The surface this binder covers is a mostly helical patch of a cytidyltransferase-like domain-containing protein, where charged side chains lie among small and large nonpolar ones. What is described here as a structure or a change in binding is computed, not measured.

The target's sequence is: MTRRVGYAAGAFDLFHIGHLNILKHARSACDHLIAGVVSDDMLRLTKGIEPVVPLAERLEIVRQIRYVDEVCAETVPDKLDVWWELRFDVFFKGDDWRGTEKGMRLEREFAAVGVEVVYFPYTVTTSSSQLRRALDALAG

The starting design, a 65-residue minibinder, is: RRRFDEMLQLIREGMAYLEARGITDEDEAYEALWNKYRGQLSDEELKEFLDEFFIVFRRLMRYRQ

Predicted complex (target, then binder):
């Protein structure tokens, strides 16, 4: 029986319950969970945002989460490139990609290399937007 | 949705089939998959599957070098 390796990625900036629930769900569906923490450069490139918490600190925070077996920095935009390096068996994604062209293309590519894509519902009462607004209000 | 899940399963099966036979040439792969599935899929369904399959197949071939 082979160990089933899962991969879940995110910014994990201003870590909150939504992030924790994703990691908890991902760990329940695999034997070993790699959490990819998106680098500052990749967030700027792909989303045009600057993270509040530096990568090194975000990595350390995520490393301490009980559901995470291993962390890495995600420094490339192509998920298949990440797979070639890490060789995971399951790719976890929030359901904002479900049914999109991007999500469906990813699912076809991962199917070809034997990787299952698992979407989880993303429902949170706290969000990074709420936290940023609170921080902005304090800064005045 | 159900049709998309069927497409994913065909991609998994098709890739495994080619791998088991050591087939990496695109023309050989096309013929092999056509012959494998012609009795299971209509010609239209098979063409649709193979169009999608080979988009992915070509992308993967750049990594196998």
């Amino acid at each position: 029986m082979t160990r089933r390796v899962g991969y879940a990625a995110g910014a994990f900036d201003l870590f909150h319950i939504g992030h924790l629930n994703i990691l908890k769900h991902a760990r329940s569906a695999c034997d070993h969970l790699i959490a990819g923490v998106v680098s500052d450069d990749m967030l700027r490139l792909t989303k045009g945002i600057e993270p509040v918490v530096p990568l090194a600190e975000r990595l350390e925070i995520v490393r301490q989460i009980r559901y995470v077996d291993e962390v890495c920095a995600e420094t490339v935009p192509d998920k298949l490139d990440v797979w070639w390096e890490l060789r995971f068996d399951v790719f976890f994604k929030g359901d904002d990609w479900r049914g999109t062209e991007k999500g469906m293309r990813l699912e076809r590519e991962f199917a070809a290399v034997g990787v299952e894509v698992v979407y989880f519902p993303y429902t949170v009462t706290t969000s990074s937007s709420q936290l940023r607004r609170a921080l902005d209000a304090l800064a005045g | 949705r159900r049709r998309f899940d069927e497409m994913l399963q065909l991609i998994r099966e098709g890739m495994a089939y080619l791998e088991a036979r050591g087939i990496t040439d695109e023309d050989e792969a096309y013929e092999a998959l056509w012959n494998k599935y012609r009795g299971q899929l209509s010609d239209e369904e098979l063409k649709e599957f193979l169009d999608e399959f080979f988009i992915v197949f070509r992308r993967l071939m750049r990594y196998r070098q």

The binder's first helix lies along the target's Met104, Glu107, Arg108, Ala111 and Ala112. Its third helix also meets Arg108, then reaches target Glu109, Val113, Asp78, Leu80, Asp81 and Trp84. Every mutation is made in the binder, and each trial is compared with the baseline, the best design up to that point.

Would Leu8 to Asn hurt how this binder sticks to the target? Yes, it is predicted to hurt. In the first helix, Leu8 rests against target Glu107, Arg108 and Ala111. Asparagine hydrogen-bonds to Glu107 but lets go of the other two, and binder Phe4 also loses Arg108. New contacts form elsewhere, yet they apparently cannot replace that nonpolar cover. The starting design remains the baseline.

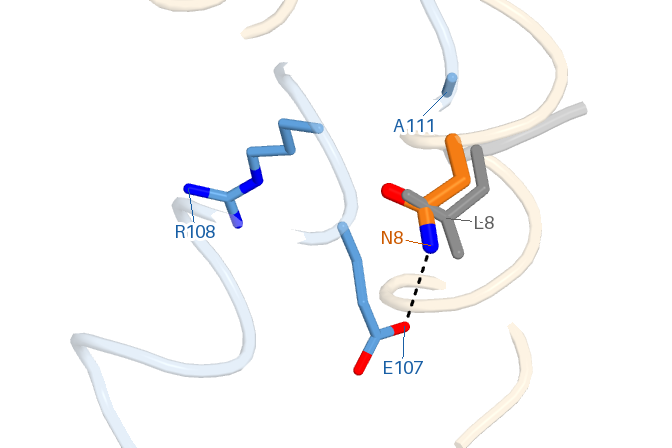
Leu8 to Asn beside target Glu107, Arg108 and Ala111, with the old side chain gray, the new one orange and target residues blue. Here and below, any dashes link polar atoms that lie close in one sampled model; only those that persist from model to model count as bonds in the text.

Can Arg12 to Asn be regarded as beneficial for engaging the target? No, it is predicted to be inconsequential. Arg12, a turn further along the first helix, leans on target Ala111, while asparagine hydrogen-bonds to that residue's backbone. One modest contact seems to stand in for another, and the baseline is unchanged.

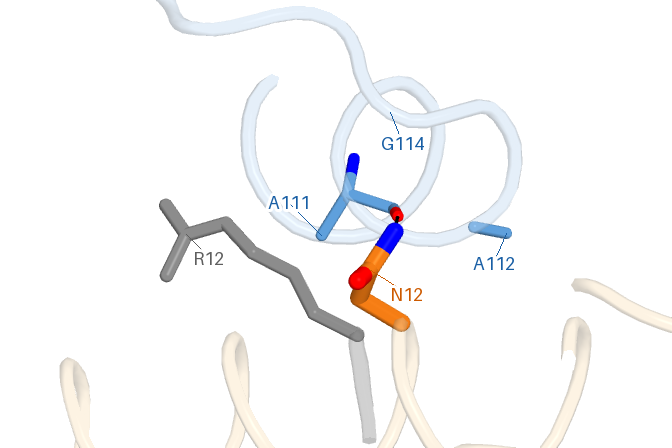
Arg12 to Asn, with target Ala111, Ala112 and Gly114.

In what direction, if any, would Glu6 to Phe with Leu8 to Gly move binding? Sharply downward, the prediction says. Glu6 has no steady target contact, whereas Leu8 covers target Glu107, Arg108 and Ala111. The variant has no reliable placement on the target. Glycine removes a side chain and tends to loosen helices, so it is the likelier cause, though the pair cannot be separated. Neither is kept.

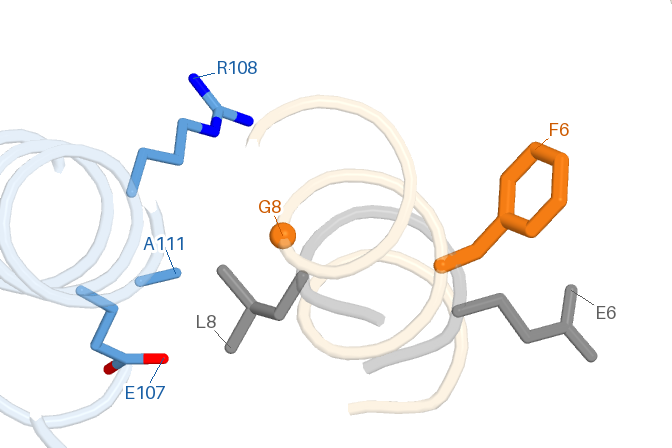
Leu8 to Gly and Glu6 to Phe, with target Glu107, Arg108 and Ala111.

Could you say whether Lys47 to Arg with Arg64 to Tyr is likely to hurt the interaction? No, it is predicted to help. Both sites are in the third helix, and position 47 stays clear of the target either way. Arg64 has no lasting partner, but tyrosine settles against target Trp84. Binder Arg59 also gains contact with target Leu80, and binder Tyr63 a hydrogen bond to the backbone of target Asp81. The meeting of aromatic rings is a plausible explanation, although it is not tested alone. Both mutations enter the baseline.

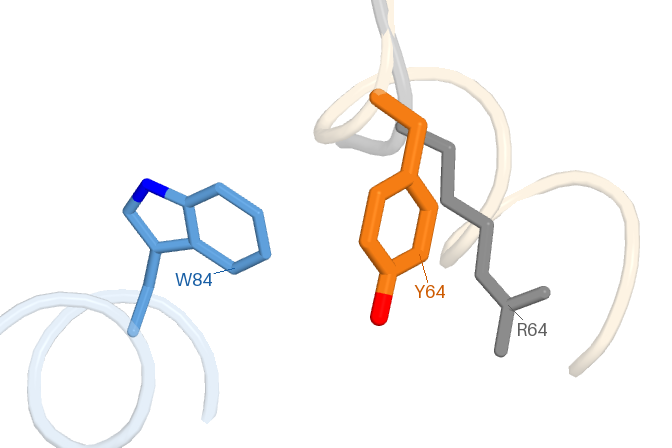
Arg64 to Tyr, with target Trp84.

Does the Arg12 to Phe variant gain or lose affinity? It loses a great deal of predicted affinity. Arg12 lies against target Ala111, and with phenylalanine there the binder finds no convincing position. A rigid ring may fit this edge poorly, but no contacts are available to confirm that. Arg12 stays.

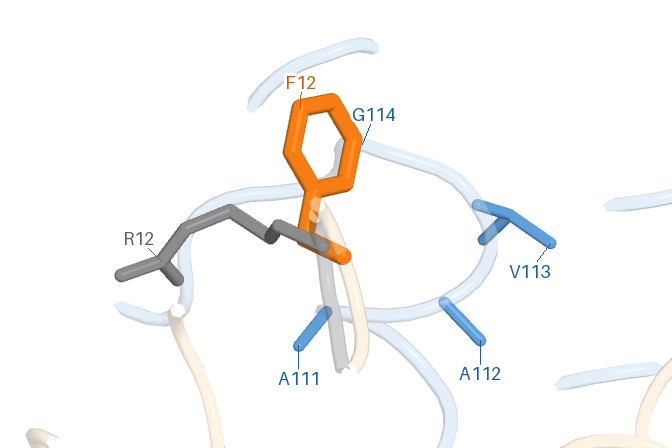
Arg12 to Phe, laid onto the earlier design's pose, with target Ala111, Ala112, Val113 and Gly114.

Would Arg2 to Leu with Ala16 to Gln hurt the binder's hold? No, it is expected to help. Neither position 2, in the opening loop, nor position 16, in the first helix, touches the target steadily before or after. Some contacts even disappear: binder Arg1's salt bridge to target Glu107, binder Phe4's contact with target Arg108, and binder Leu60's with target Ala112. The contacts do not explain the gain. Both mutations are carried forward.

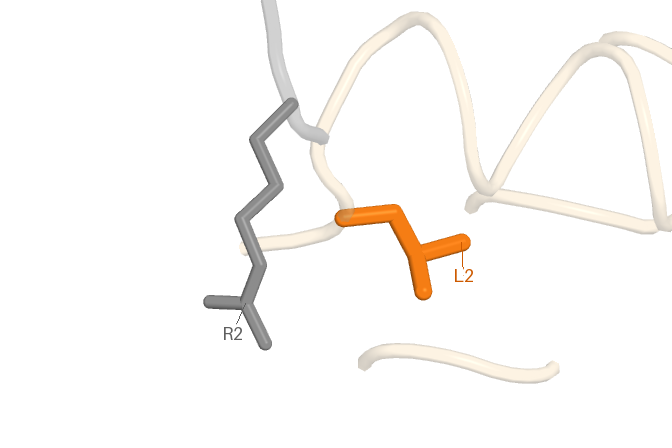
Arg2 to Leu, with the old binder laid onto the new pose and no target residue near enough to draw.

Can Met15 to Gln with Tyr63 to His be considered beneficial? No, the pair is predicted to be highly detrimental. Glutamine keeps Met15's contact with target Ala112. Tyr63, in the third helix, spans target Leu80, Asp81 and Trp84 and hydrogen-bonds to both the side chain and backbone of Asp81. Histidine still bonds to Asp81 but gives up the backbone bond, Leu80 and Trp84. The smaller, more polar ring probably costs most, though glutamine may contribute. The baseline stands.

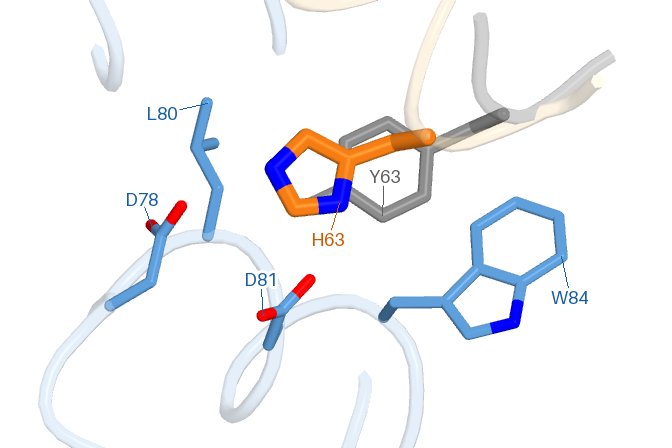
Tyr63 to His, with target Asp78, Leu80, Asp81 and Trp84.

Which way, if any, would Arg12 to Asn move binding on the present baseline? Steeply downward, by prediction. Arg12 now only grazes target Ala111, asparagine makes no steady contact, and binder Tyr63 stops packing against target Asp81. These small changes hardly account for so large a drop. The same mutation is neutral in the starting design, so a result need not transfer between backgrounds. Arg12 is retained.

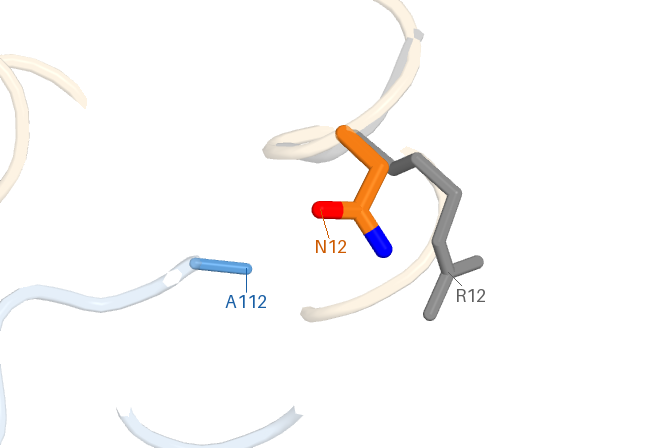
Arg12 to Asn, with the old binder laid onto the new pose, beside target Ala112.

Is Asp5 to Glu likely to hurt the interaction? No, the predicted interaction stays about the same. Asp5, in the first helix, has no steady partner on the target. The longer glutamate brings its negative charge near target Glu107, but any repulsion seems too weak to matter. The baseline keeps Asp5.

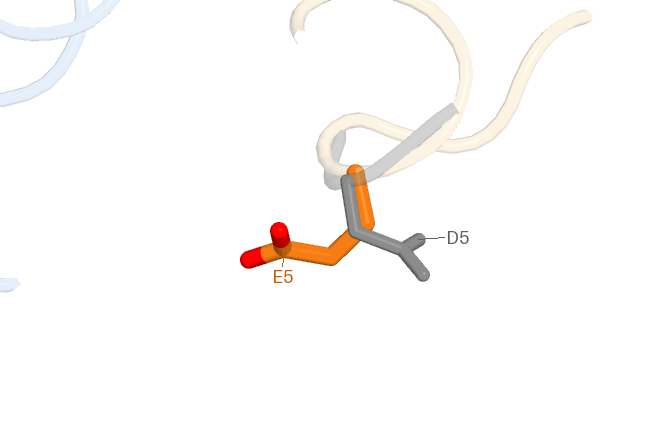
Asp5 to Glu, with no target residue near enough to draw.

Does the variant with Phe4 to Leu and Arg59 to Glu gain or lose affinity? It loses heavily in computed affinity. Phe4, early in the first helix, covers target Met104 and Glu107. Arg59, in the third, forms salt bridges with target Asp78 and Glu109. The variant cannot be placed with confidence. Putting a negative charge between acidic residues is the obvious suspect, but shrinking Phe4 may matter too. Both are discarded.

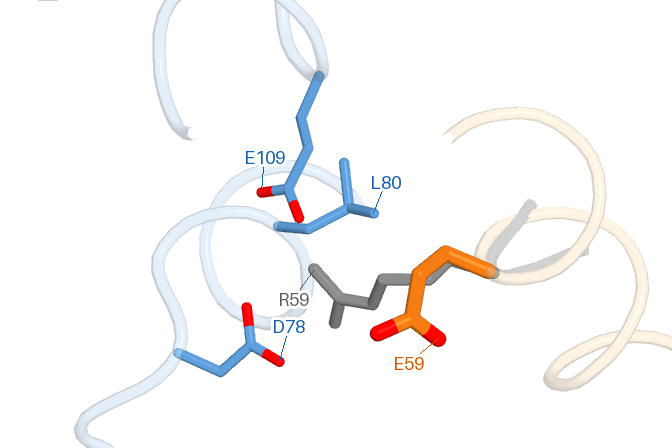
Arg59 to Glu, laid onto the earlier design's pose, with target Asp78, Leu80 and Glu109.

Would Phe4 to Trp with Ile11 to Glu hurt binding? Yes, it is predicted to hurt badly. Tryptophan keeps target Met104 and Glu107, adds Arg108 and hydrogen-bonds to Glu107. Ile11, in the first helix, sits against target Arg108, Ala111 and Ala112, while glutamate retains only the alanines. Their methyl groups offer a charge no partner, which may outweigh whatever tryptophan adds. Neither mutation is adopted.

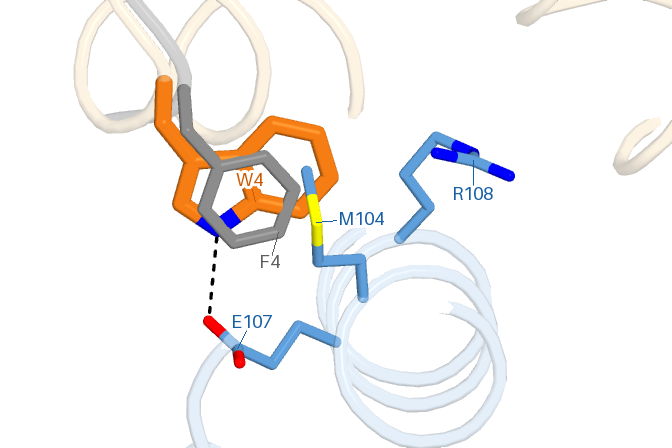
Phe4 to Trp, with target Met104, Glu107 and Arg108.

Can Leu8 to Tyr with Leu60 to Val be counted as beneficial? No, it is strongly detrimental in the prediction. Tyrosine keeps target Glu107 and Ala111 but loses Arg108. In the third helix, Leu60 touches target Leu80 and Val113, and the shorter valine reaches only Val113. Both helices lose packing, so either mutation could be responsible. The baseline holds.

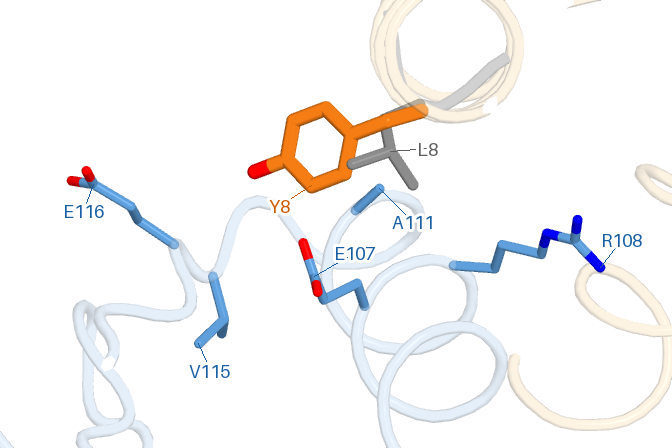
Leu8 to Tyr, with target Glu107, Arg108, Ala111, Val115 and Glu116.

In what direction, if any, would Leu8 to Ile with Tyr64 to Ala shift binding? Downward, according to the prediction. Isoleucine preserves contact with target Glu107 and Arg108 but misses Ala111, and alanine gives up Tyr64's contact with target Trp84. This fits a role for both leucine's shape and the tyrosine ring, without isolating either. Leu8 and Tyr64 remain.

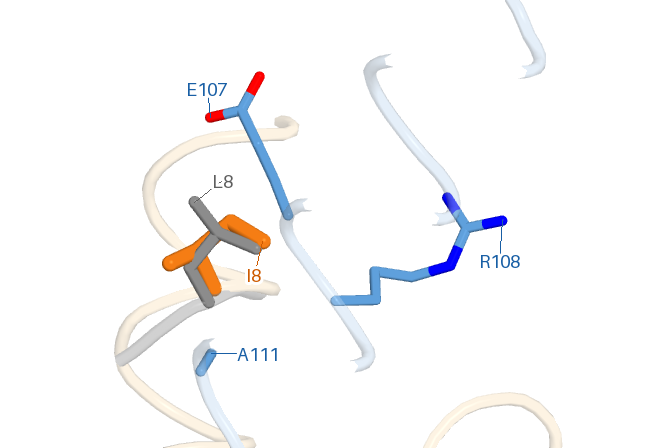
Leu8 to Ile, with target Glu107, Arg108 and Ala111.

Could you say whether Phe4 to Asp with Arg59 to His is likely to hurt? Yes, it is expected to hurt greatly. Aspartate trades Phe4's packing on target Met104 and Glu107 for a salt bridge to target Arg108. Histidine, usually uncharged, replaces Arg59's salt bridges to target Asp78 and Glu109 with hydrogen bonds. Binder Met7 and Glu52 gain contacts with target Arg108 and Arg105, respectively, but these apparently cannot offset the lost ring and charge. The pair is dropped.

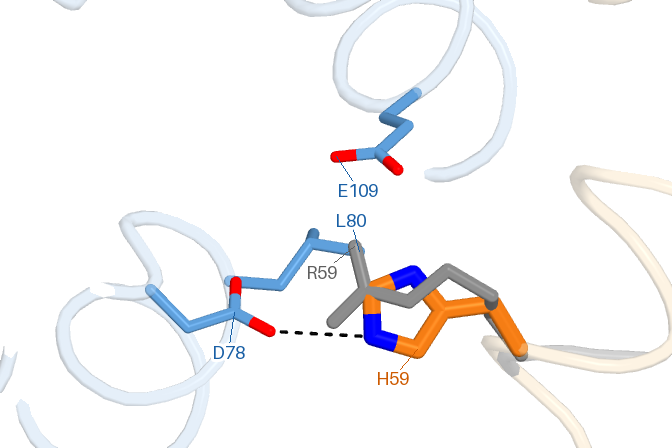
Arg59 to His, with target Asp78, Leu80 and Glu109.

Does the variant with Leu8 to Gln and Arg59 to Phe gain or lose affinity? Its predicted affinity falls steeply. No dependable arrangement of the complex emerges, so the new contacts are unknown. Glutamine puts a polar group where Leu8 meets target Glu107, Arg108 and Ala111, and phenylalanine cannot form salt bridges with target Asp78 and Glu109. Either could do harm, and neither is kept.

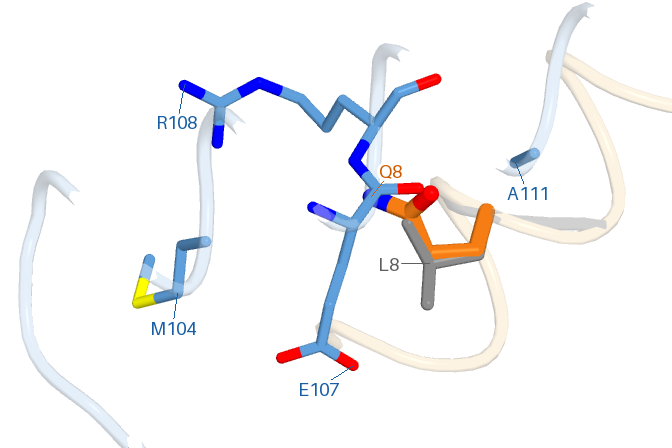
Leu8 to Gln, laid onto the earlier design's pose, with target Met104, Glu107, Arg108 and Ala111.

Would Leu60 to Phe with Tyr63 to Met hurt how the binder sticks? Yes, the predicted loss is large. Phenylalanine keeps target Val113 but loses Leu80. Methionine still touches target Leu80 and Asp81, but lacks Tyr63's hydrogen bonds and its contact with target Trp84. Binder Val56 also parts from target Glu109. The third helix seems less well seated, though the mutations' shares are unclear. The baseline is unchanged.

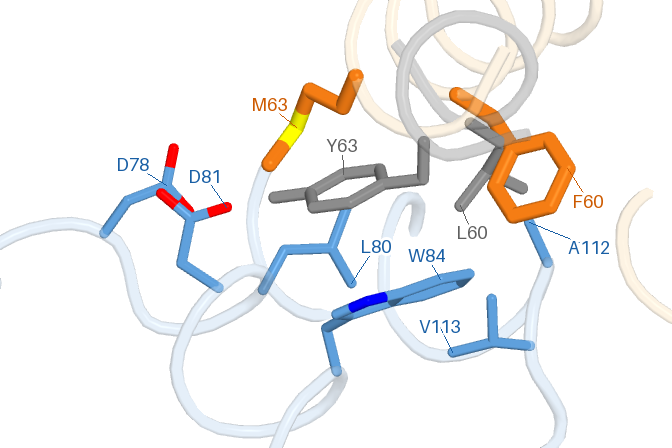
Tyr63 to Met and Leu60 to Phe, with target Asp78, Leu80, Asp81, Trp84, Ala112 and Val113.

Can Phe4 to Arg with Ile55 to Tyr be regarded as beneficial? No, it is computed to be very detrimental. Arginine exchanges Phe4's packing on target Met104 and Glu107 for a salt bridge to Glu107. Ile55, in the third helix, has no steady contact, while tyrosine reaches target Arg105. The binder shifts, and its Arg59 loses target Leu80. The new contacts may come at the expense of the overall fit. Both mutations are left behind.

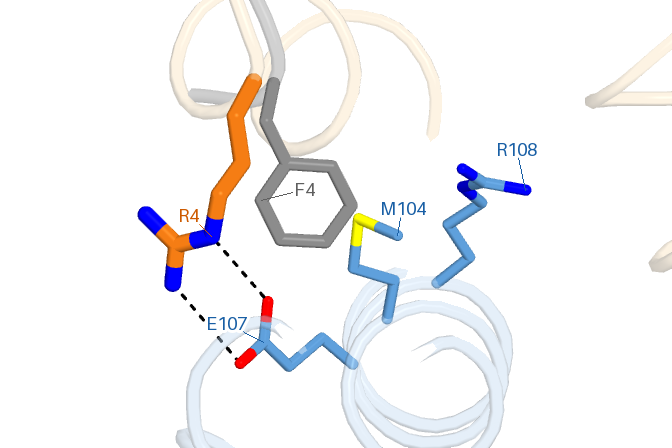
Phe4 to Arg, with target Met104, Glu107 and Arg108.

Which way, if any, would Leu60 to Ile move binding? Upward, the prediction says. Leucine touches target Leu80 and Val113, whereas isoleucine keeps Val113 and exchanges Leu80 for Ala112. Size and nonpolar character are preserved, so the gain probably comes from a shape that suits this spot better. Ile60 joins the baseline.

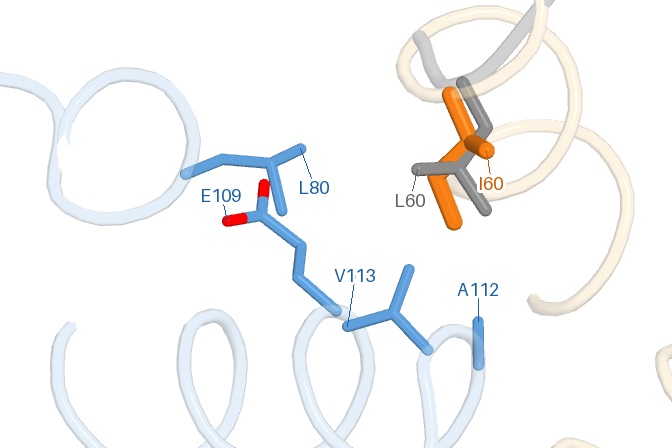
Leu60 to Ile, with target Leu80, Glu109, Ala112 and Val113.

That design is the best overall, with a confidently modelled interface and much better predicted binding than the start. It carries Arg2 to Leu, Ala16 to Gln, Lys47 to Arg, Leu60 to Ile and Arg64 to Tyr.

Its sequence is: RLRFDEMLQLIREGMQYLEARGITDEDEAYEALWNKYRGQLSDEELREFLDEFFIVFRRIMRYYQ

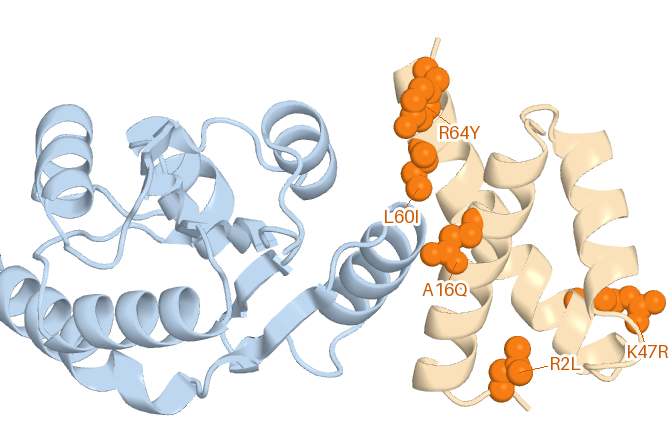
The whole final complex, with the target pale blue, the binder pale orange and the side chains that differ from the start as orange spheres.

On the binder's first helix, the predictions favor nonpolar side chains: Phe4 over target Met104 and Glu107, Leu8 across Glu107, Arg108 and Ala111, and Ile11 and Met15 by the target's alanines. Charged target residues can serve as packing surfaces, since their side chains have nonpolar stems.

On the third helix, they favor a positive Arg59 between target Asp78 and Glu109, and Ile60 against target Ala112 and Val113. Binder Tyr63 supplies both a ring for target Leu80 and Trp84 and hydrogen bonds to Asp81, while binder Tyr64 adds further cover on Trp84. Binder Glu52 pairs with target Arg108 and binder Val56 packs beside it, though neither is varied.

The predictions argue against trading nonpolar packing for a lone hydrogen bond or salt bridge, removing the positive charge at position 59, or replacing Tyr63. They also discourage phenylalanine or asparagine in place of Arg12, despite its slight contact. Much of this comes from paired mutations, so the best-isolated preferences are for leucine over asparagine at position 8 and isoleucine over leucine at position 60.